# Designing a nanobody against Sellimonas intestinalis sigma-70

The target was RNA polymerase subunit sigma-70 from Sellimonas intestinalis, possibly a single domain of it.

Target sequence: MDKKILEDYIDACEFIKETEAEIKKLEMKKRFVQDKVRGSNPDWPYEERSFSLGGSVETAADAFTLAREKRILEEQRKVASDLKLGVEEWMKEIPFRMQRIIRYKFFNRLSWEEVAMLMGQKCTAGSVRMEYQRFMEEN

Starting nanobody, numbered sequentially along the chain: QVQLVETGGGLVQPGGSLRLSCTASGFTISDDSMTWYRQAPGKQRELVAVIPPGDGNTNYTDSVRGRFTISRDNTKNMVYLQMNSLKPEDTAVYYCNVPAYDSWGQGTQVTVSS

Predicted structure:
């Protein structure tokens, strides 16, 4: 095990975020389906819906894409979970201080300011990040 | 759906105490670090306290150290901020946050005034 397992885990987590963003984008598109029945209700509030029947076809295609993206997300989460186990095995070989920094930053997803707060009074966001970067460069 | 709801804010005299609560839903807090932030009028939001998962040590920004205590109850899925010896400069909206989900509550107002 070497530091590459941590880099792979970090990348896997970024892929998950990208897929989650795509799912959110697709879910927002579903909200624009036009309702054609309001013409029979004269009291219906006017809210202009500007897209055509073609927009409905795009929404249906987006629904199939949404389902596939959700399956991809589940597979990505499984891969990330497996990588995390490898990271935990690799961390047994590194100093305890660095283990704490890595767990706070990448498992709990804390900001460097939050990690610095947990690491002690003499740490700043910049100093803890630099300590991690130097460790990763040397190992 | 990850949601955080803060309660327990209010008006209190200097030297008084308040206990803020944060109710989490849509996830189980036991494996997550939880934070409290605050934002005073005209100021940037600042980190107040952090509680790591498990038996890890809590910590605080210097201005509240010794006066505030962050804690959690994993069985109720709640995080707390006990605020003692309150000062006018503690006046702010207090926010609970779970960094892993980048999720925030809507905040609870704490006002310390005579």
């Amino acid at each position: 095990m070497d530091k590459k397992i941590l880099e792979d885990y970090i990348d896997a987590c970024e892929f998950i975020k990208e897929t989650e963003a795509e799912i959110k984008k697709l879910e927002m598109k579903k909200r624009f389906v036009q309702d054609k029945v309001r013409g029979s209700n004269p009291d219906w509030p006017y809210e202009e819906r500007s897209f055509s029947l073609g927009g409905s076809v795009e929404t249906a295609a987006d629904a199939f894409t949404l389902a596939r993206e959700k399956r991809i997300l589940e597979e990505q989460r499984k891969v990330a979970s497996d990588l995390k186990l490898g990271v935990e095995e690799w961390m047994k070989e590194i100093p305890f201080r660095m283990q704490r920094i890595i767990r706070y930053k990448f498992f709990n997803r804390l900001s460097w300011e939050e990690v610095a707060m947990l690491m002690g009074q003499k740490c700043t966001a910049g100093s803890v990040r630099m300590e991690y970067q130097r460790f990763m460069e040397e190992n | 759906q990850v949601q955080l709801v803060e309660t327990g804010g209010g008006l209190v005299q200097p030297g008084g105490s308040l206990r803020l609560s944060c109710t989490a839903s849509g996830f189980t807090i036991s494996d997550d670090s939880m934070t409290w932030y605050r934002q005073a009028p005209g100021k940037q939001r600042e980190l107040v306290a952090v509680i790591p998962p498990g038996d890890g040590n809590t910590n605080y920004t210097d201005s509240v150290r010794g006066r505030f205590t962050i804690s959690r109850d994993n069985t109720k899925n709640m995080v707390y901020l006990q605020m003692n010896s309150l000062k006018p400069e503690d006046t702010a909206v207090y926010y609970c946050n779970v960094p892993a989900y980048d999720s925030w509550g809507q905040g609870t107002q704490v006002t310390v005034s005579s």

All structures and binding outcomes described here came from computation rather than measurement.

## CDR2 and the target's Met117

The first variant, N59F, ranked far lower than the starting design, which served as the initial template. Asn59 in the binder's CDR2 had rested against the target's Met117 and hydrogen-bonded to its backbone. With phenylalanine there, the complex could not be modelled reliably. An aromatic ring can be a reasonable neighbor for methionine, but it cannot replace that hydrogen bond, and it may also have been too large for the site.

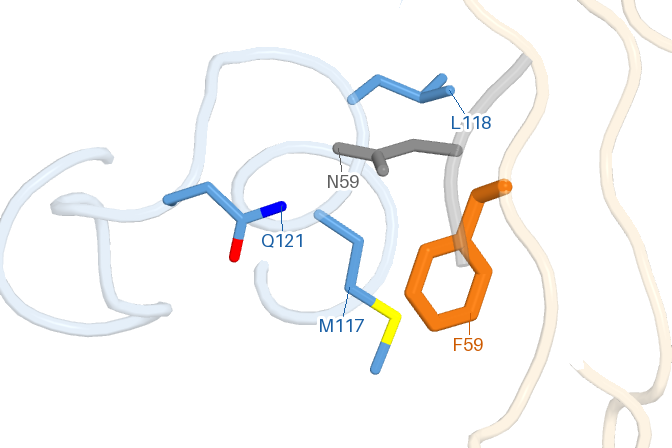
N59F near the target's Met117, Leu118 and Gln121, with the old side chain gray, the new one orange and target residues blue. In every panel, a dashed line is a polar contact in that particular model; the text follows the consensus of the predictions, so the two can differ.

V50T gave a large predicted loss. Val50, also in CDR2, had sat against the target's Met117 and Leu118, and the threonine variant had no dependable binding position. The two side chains are nearly the same shape, so polarity was the likelier problem: a hydroxyl in place of a methyl group would find little to bond with against these greasy neighbors.

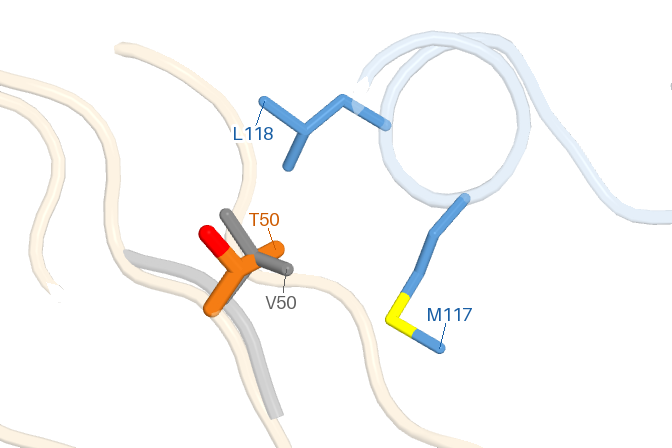
V50T laid onto the earlier design's pose, with the target's Met117 and Leu118.

## CDR3 and the target around Arg109

A100R ranked higher and became the template. The binder's Ala100, in CDR3, had touched the target's Arg109 and made a backbone hydrogen bond to it. Arg100 still lay against Arg109, but its backbone now bonded to the backbone of the target's Asn108. Over in CDR1, the binder's Ser33 also gained a hydrogen bond to Asn108. No salt bridge appeared, so the benefit may have come from a slightly different seating of the loops.

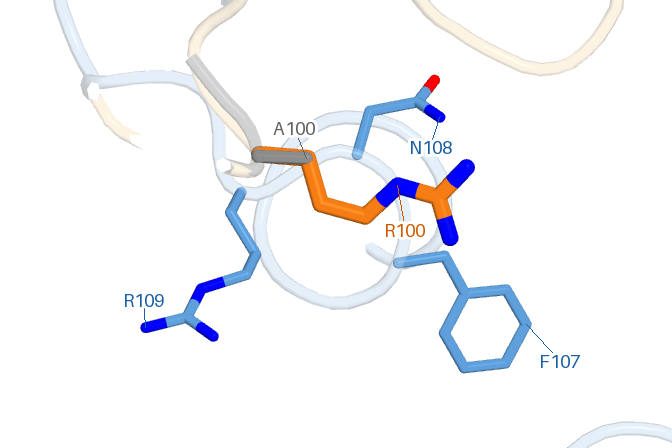
A100R beside the target's Phe107, Asn108 and Arg109.

R100L was expected to hurt binding, and arginine stayed. Leucine kept both the backbone bond to the target's Asn108 and the contact with Arg109, so the contacts did not explain the drop. One possibility was that a sizeable hydrophobic group suited these polar surroundings poorly.

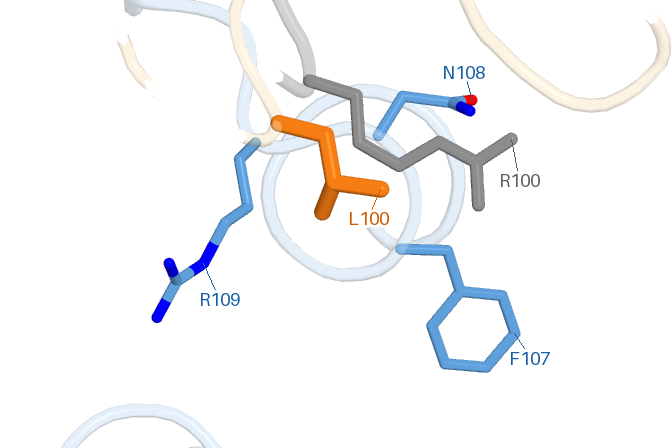
R100L with the target's Phe107, Asn108 and Arg109.

One position earlier in CDR3, P99W ranked far below the template. The binder's Pro99 had nestled against the target's Leu110, whereas the tryptophan variant could not be placed with any certainty. Tryptophan is hydrophobic enough for a leucine partner, but it is much larger than proline and lacks the ring that restrains the backbone. Either difference could have upset the fit.

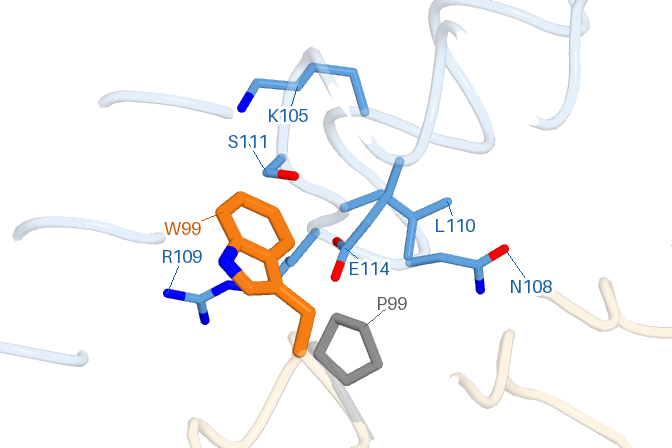
P99W superimposed on the earlier design's pose, with target residues including Arg109, Leu110 and Glu114.

## Side chains in CDR2 and CDR3

The paired replacements P52K+N59R produced a large predicted loss. In the template's CDR2, Pro52 had touched the target's Tyr104 and Leu118, while Asn59 held the backbone of Met117. The variant yielded no trustworthy complex. Two long, positively charged side chains were plausibly a poor match for this mostly hydrophobic patch, although the damage could not be assigned to either one.

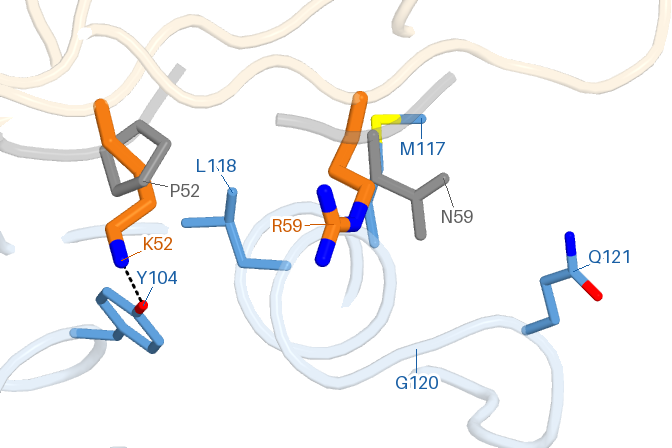
P52K+N59R among target residues including Tyr104, Met117 and Leu118.

With P99A, the design again ranked far lower. Alanine still reached the target's Leu110, but contacts vanished elsewhere. The binder's Ser33 lost its hydrogen bond and its close fit with the target's Asn108, and the binder's Thr35 came away from Glu114. Since a small side chain fared badly as well as a large one, bulk alone could not explain this position. Proline probably held CDR3 in a shape that let the neighboring CDR1 meet the target.

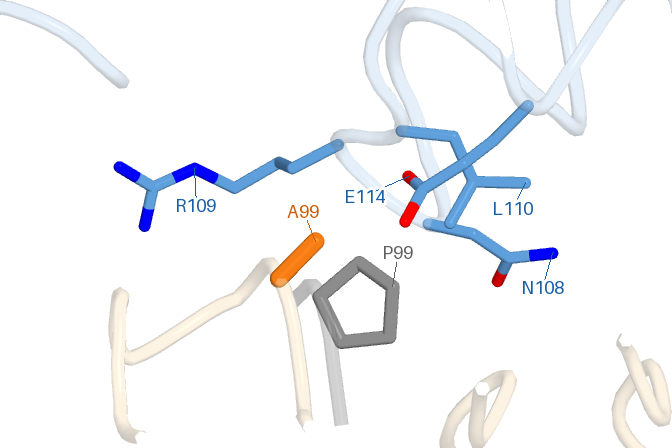
P99A with the target's Asn108, Arg109, Leu110 and Glu114.

N57S left the ranking essentially unchanged and was not kept. The binder's Asn57, in CDR2, only grazed the target's Leu118, and serine did the same. In this template, exchanging one small polar residue for another at the fringe apparently disturbed very little.

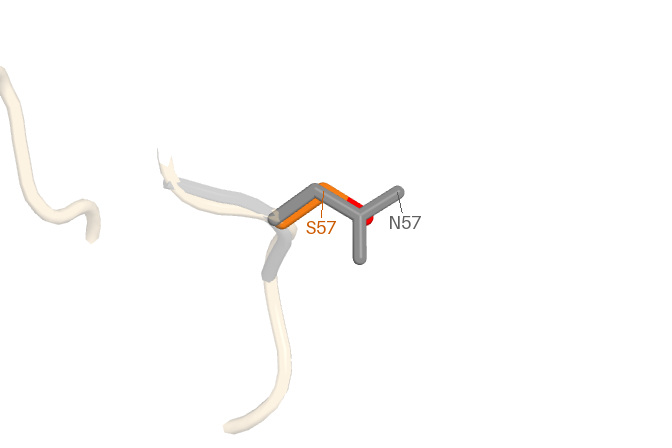
N57S, with no target residue close enough to be drawn.

N57Y+P99N was expected to hurt binding badly. The template's light touch between Asn57 and the target's Leu118, and its contact between Pro99 and Leu110, gave way to an arrangement too uncertain to interpret. Losing the proline was the natural suspect, given the earlier variants at that position. Tyrosine at 57 was never tried alone, however, so its share remained unknown.

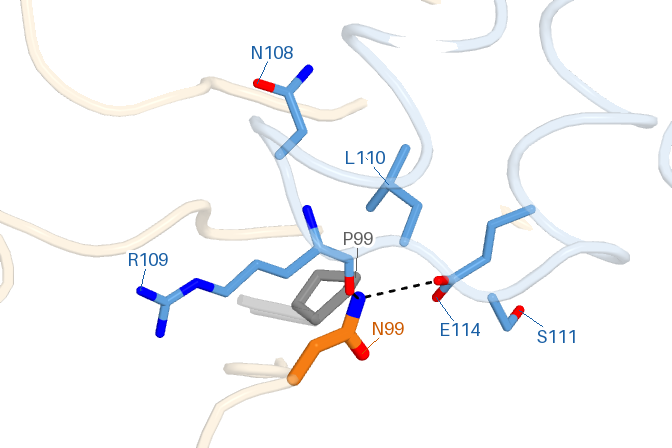
The P99N replacement, with target residues including Asn108, Leu110 and Glu114.

## Around the target's Asn108 and Tyr104

D31T ranked about level with the template, which stayed as it was. Asp31 in the binder's CDR1 had hydrogen-bonded to the target's Asn108 through its own backbone, and threonine preserved that bond. Because the interaction did not use the side chain, the aspartate's charge seemed to matter little.

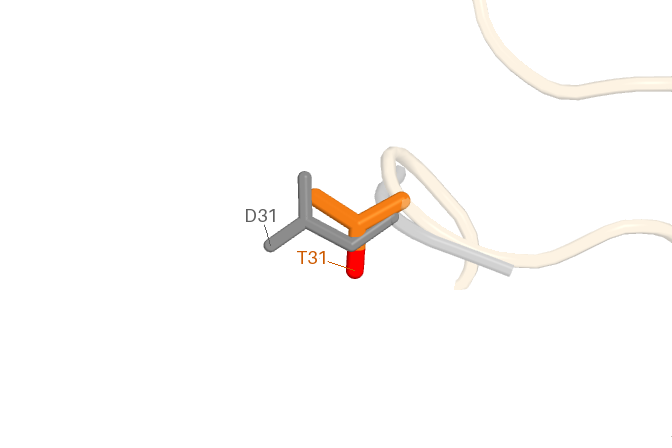
D31T, shown without target residues because none lay near enough.

R100V brought a predicted loss. Valine touched the target's Asn108 and Arg109, but the backbone-to-backbone bond with Asn108 was replaced by a backbone bond to Arg109. The binder's Asp31 also lost its bond to Asn108. Valine branches close to the main chain and may have shifted the loop. Leucine had ranked lower without such a shift, though, so hydrophobic bulk was the more general explanation.

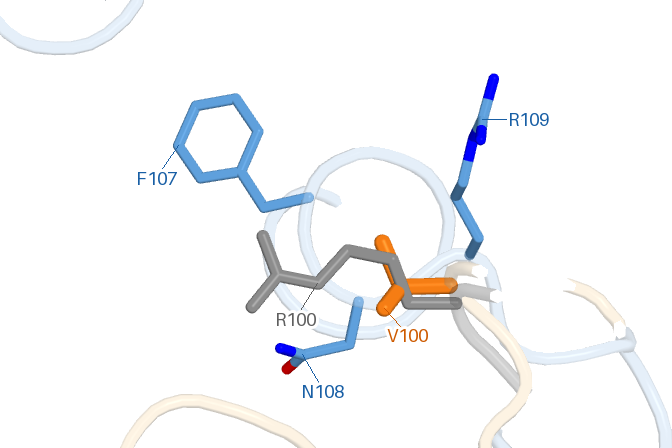
R100V next to the target's Phe107, Asn108 and Arg109.

S33A+D55G was expected to help, and both replacements entered the template. The binder's Ser33 had hydrogen-bonded to the target's Asn108 and touched both Asn108 and Leu110, while alanine kept only the Leu110 contact. Position 55 in CDR2 had no consistent target contact as either aspartate or glycine, and the binder's Pro52 lost touch with the target's Tyr104.

The ranking therefore rose despite lost contacts. Alanine may have been a better neighbor for leucine, or glycine may have eased the CDR2 turn, but neither replacement was tested separately.

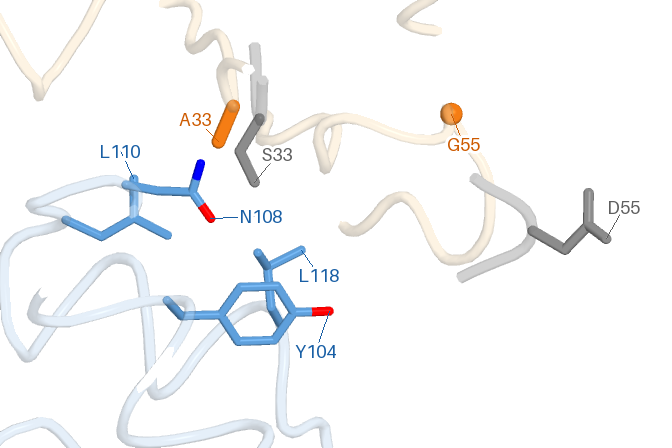
S33A+D55G with the target's Tyr104, Asn108, Leu110 and Leu118.

D31F+P52A delivered a predicted gain, and this variant became the template. In CDR1, Phe31 only brushed the target's Asn108, giving up the backbone bond that Asp31 had made. In CDR2, Ala52 touched both Tyr104 and Leu118 of the target, where proline had been touching only Leu118. The binder's Asn57, itself unchanged, now lay against Leu118 and hydrogen-bonded to both the Leu118 backbone and Tyr104.

A plausible reading was that removing the proline ring let CDR2 settle closer and brought Asn57 into play. The new contacts pointed toward position 52, but a contribution from Phe31 could not be excluded.

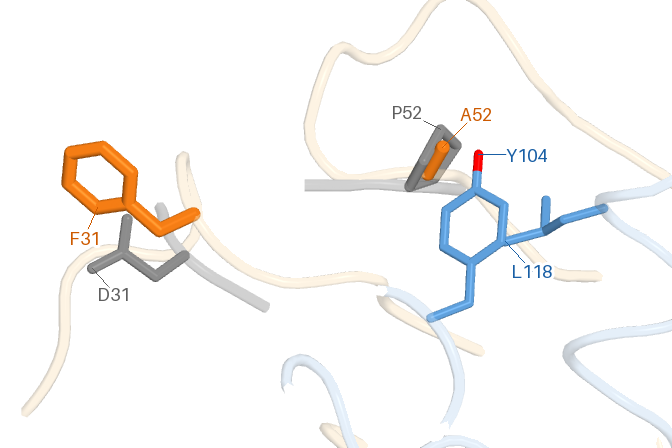
D31F+P52A with the target's Tyr104 and Leu118.

## CDR1 and CDR3 along the target's loop

A33Q ranked far lower than the template. The binder's Ala33 had fitted against the target's Leu110, and with glutamine no credible binding arrangement emerged. Serine and alanine had both been accommodated here, which suggested that the space was too tight for a longer side chain.

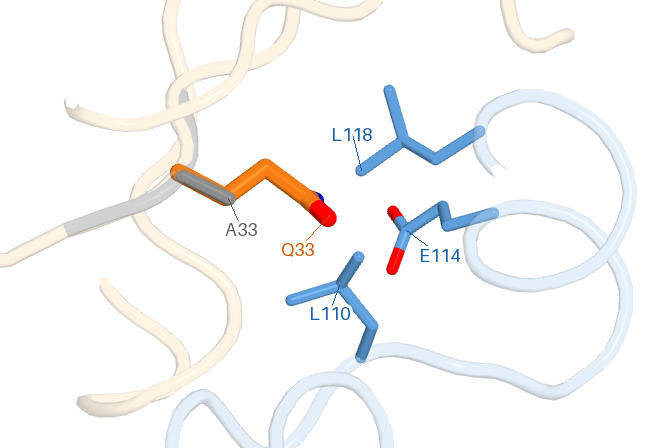
A33Q overlaid on the earlier design's pose, with the target's Leu110, Glu114 and Leu118.

For R100W, the result was a predicted loss. In this template, the binder's Arg100 touched the target's Asn108 and Arg109 and made backbone hydrogen bonds with both. Tryptophan kept touching them and reached the target's Phe107 as well, but the hydrogen bonds disappeared. The extra surface evidently did not compensate, and tryptophan joined leucine and valine as a hydrophobic replacement that ranked below arginine.

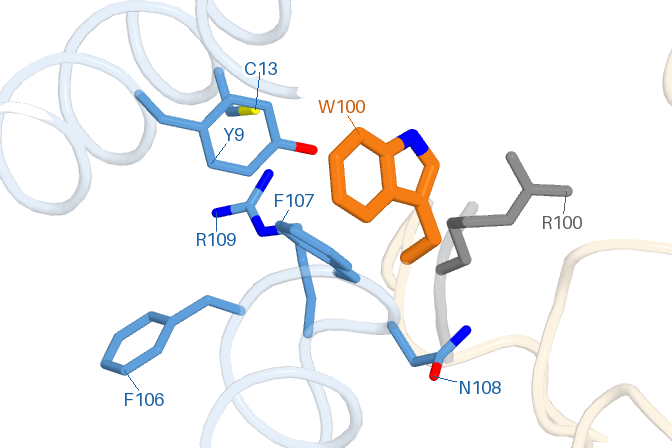
R100W among target residues including Phe107, Asn108 and Arg109.

The reversion R100A made no appreciable difference to the ranking, so arginine was retained. Alanine kept the backbone bond to the target's Arg109, while losing the bond to Asn108 and the close fit against both residues. Arginine had outranked alanine in the starting design, so its advantage seemed to depend on context. The intervening changes in CDR1 and CDR2 may have made it less necessary.

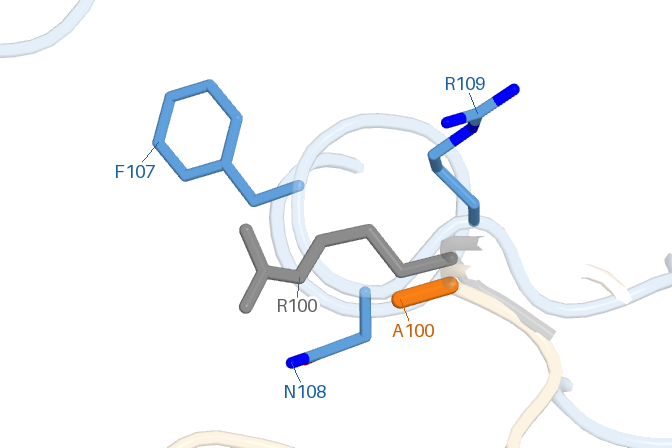
R100A alongside the target's Phe107, Asn108 and Arg109.

## What the predictions favored

The best design carried D31F+S33A+P52A+D55G+A100R. It ranked far higher than the starting nanobody, and its interface was predicted with confidence.

Final sequence: QVQLVETGGGLVQPGGSLRLSCTASGFTISFDAMTWYRQAPGKQRELVAVIAPGGGNTNYTDSVRGRFTISRDNTKNMVYLQMNSLKPEDTAVYYCNVPRYDSWGQGTQVTVSS

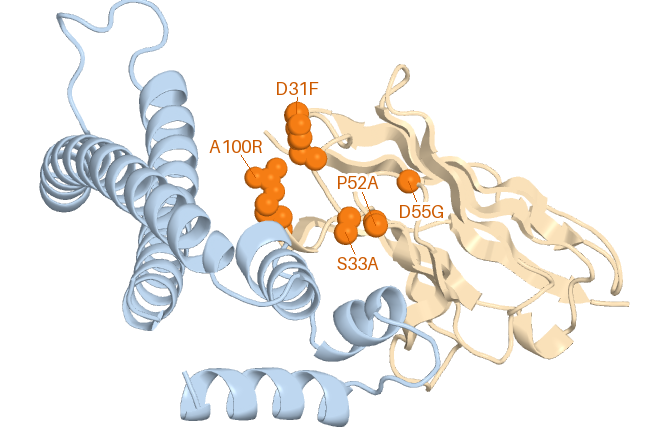
The whole final complex, with the target pale blue, the binder pale orange and side chains that differ from the start as orange spheres.

On the target's helical patch of Tyr104, Met117 and Leu118, the predictions favored compact nonpolar side chains, namely the binder's Val50 and Ala52, accompanied by asparagines at 57 and 59 that bonded to the target backbone. The binder's Thr35, Tyr37 and Leu47 met the target's Glu114, with Tyr37 supplying a hydrogen bond and Leu47 also covering Glu113 and Met117. Those three binder positions were never varied.

Along the target's Asn108, Arg109 and Leu110, the predictions favored proline at binder position 99, a small residue at 33, and arginine at 100, where alanine did about as well once the other replacements were present. Positions 31 and 55 contributed little direct contact in the final model. The changes to avoid were replacing Pro99, putting a hydroxyl at 50, a long side chain at 33, an aromatic ring at 59, positive charges at 52 and 59 together, or a hydrophobic residue larger than alanine at 100.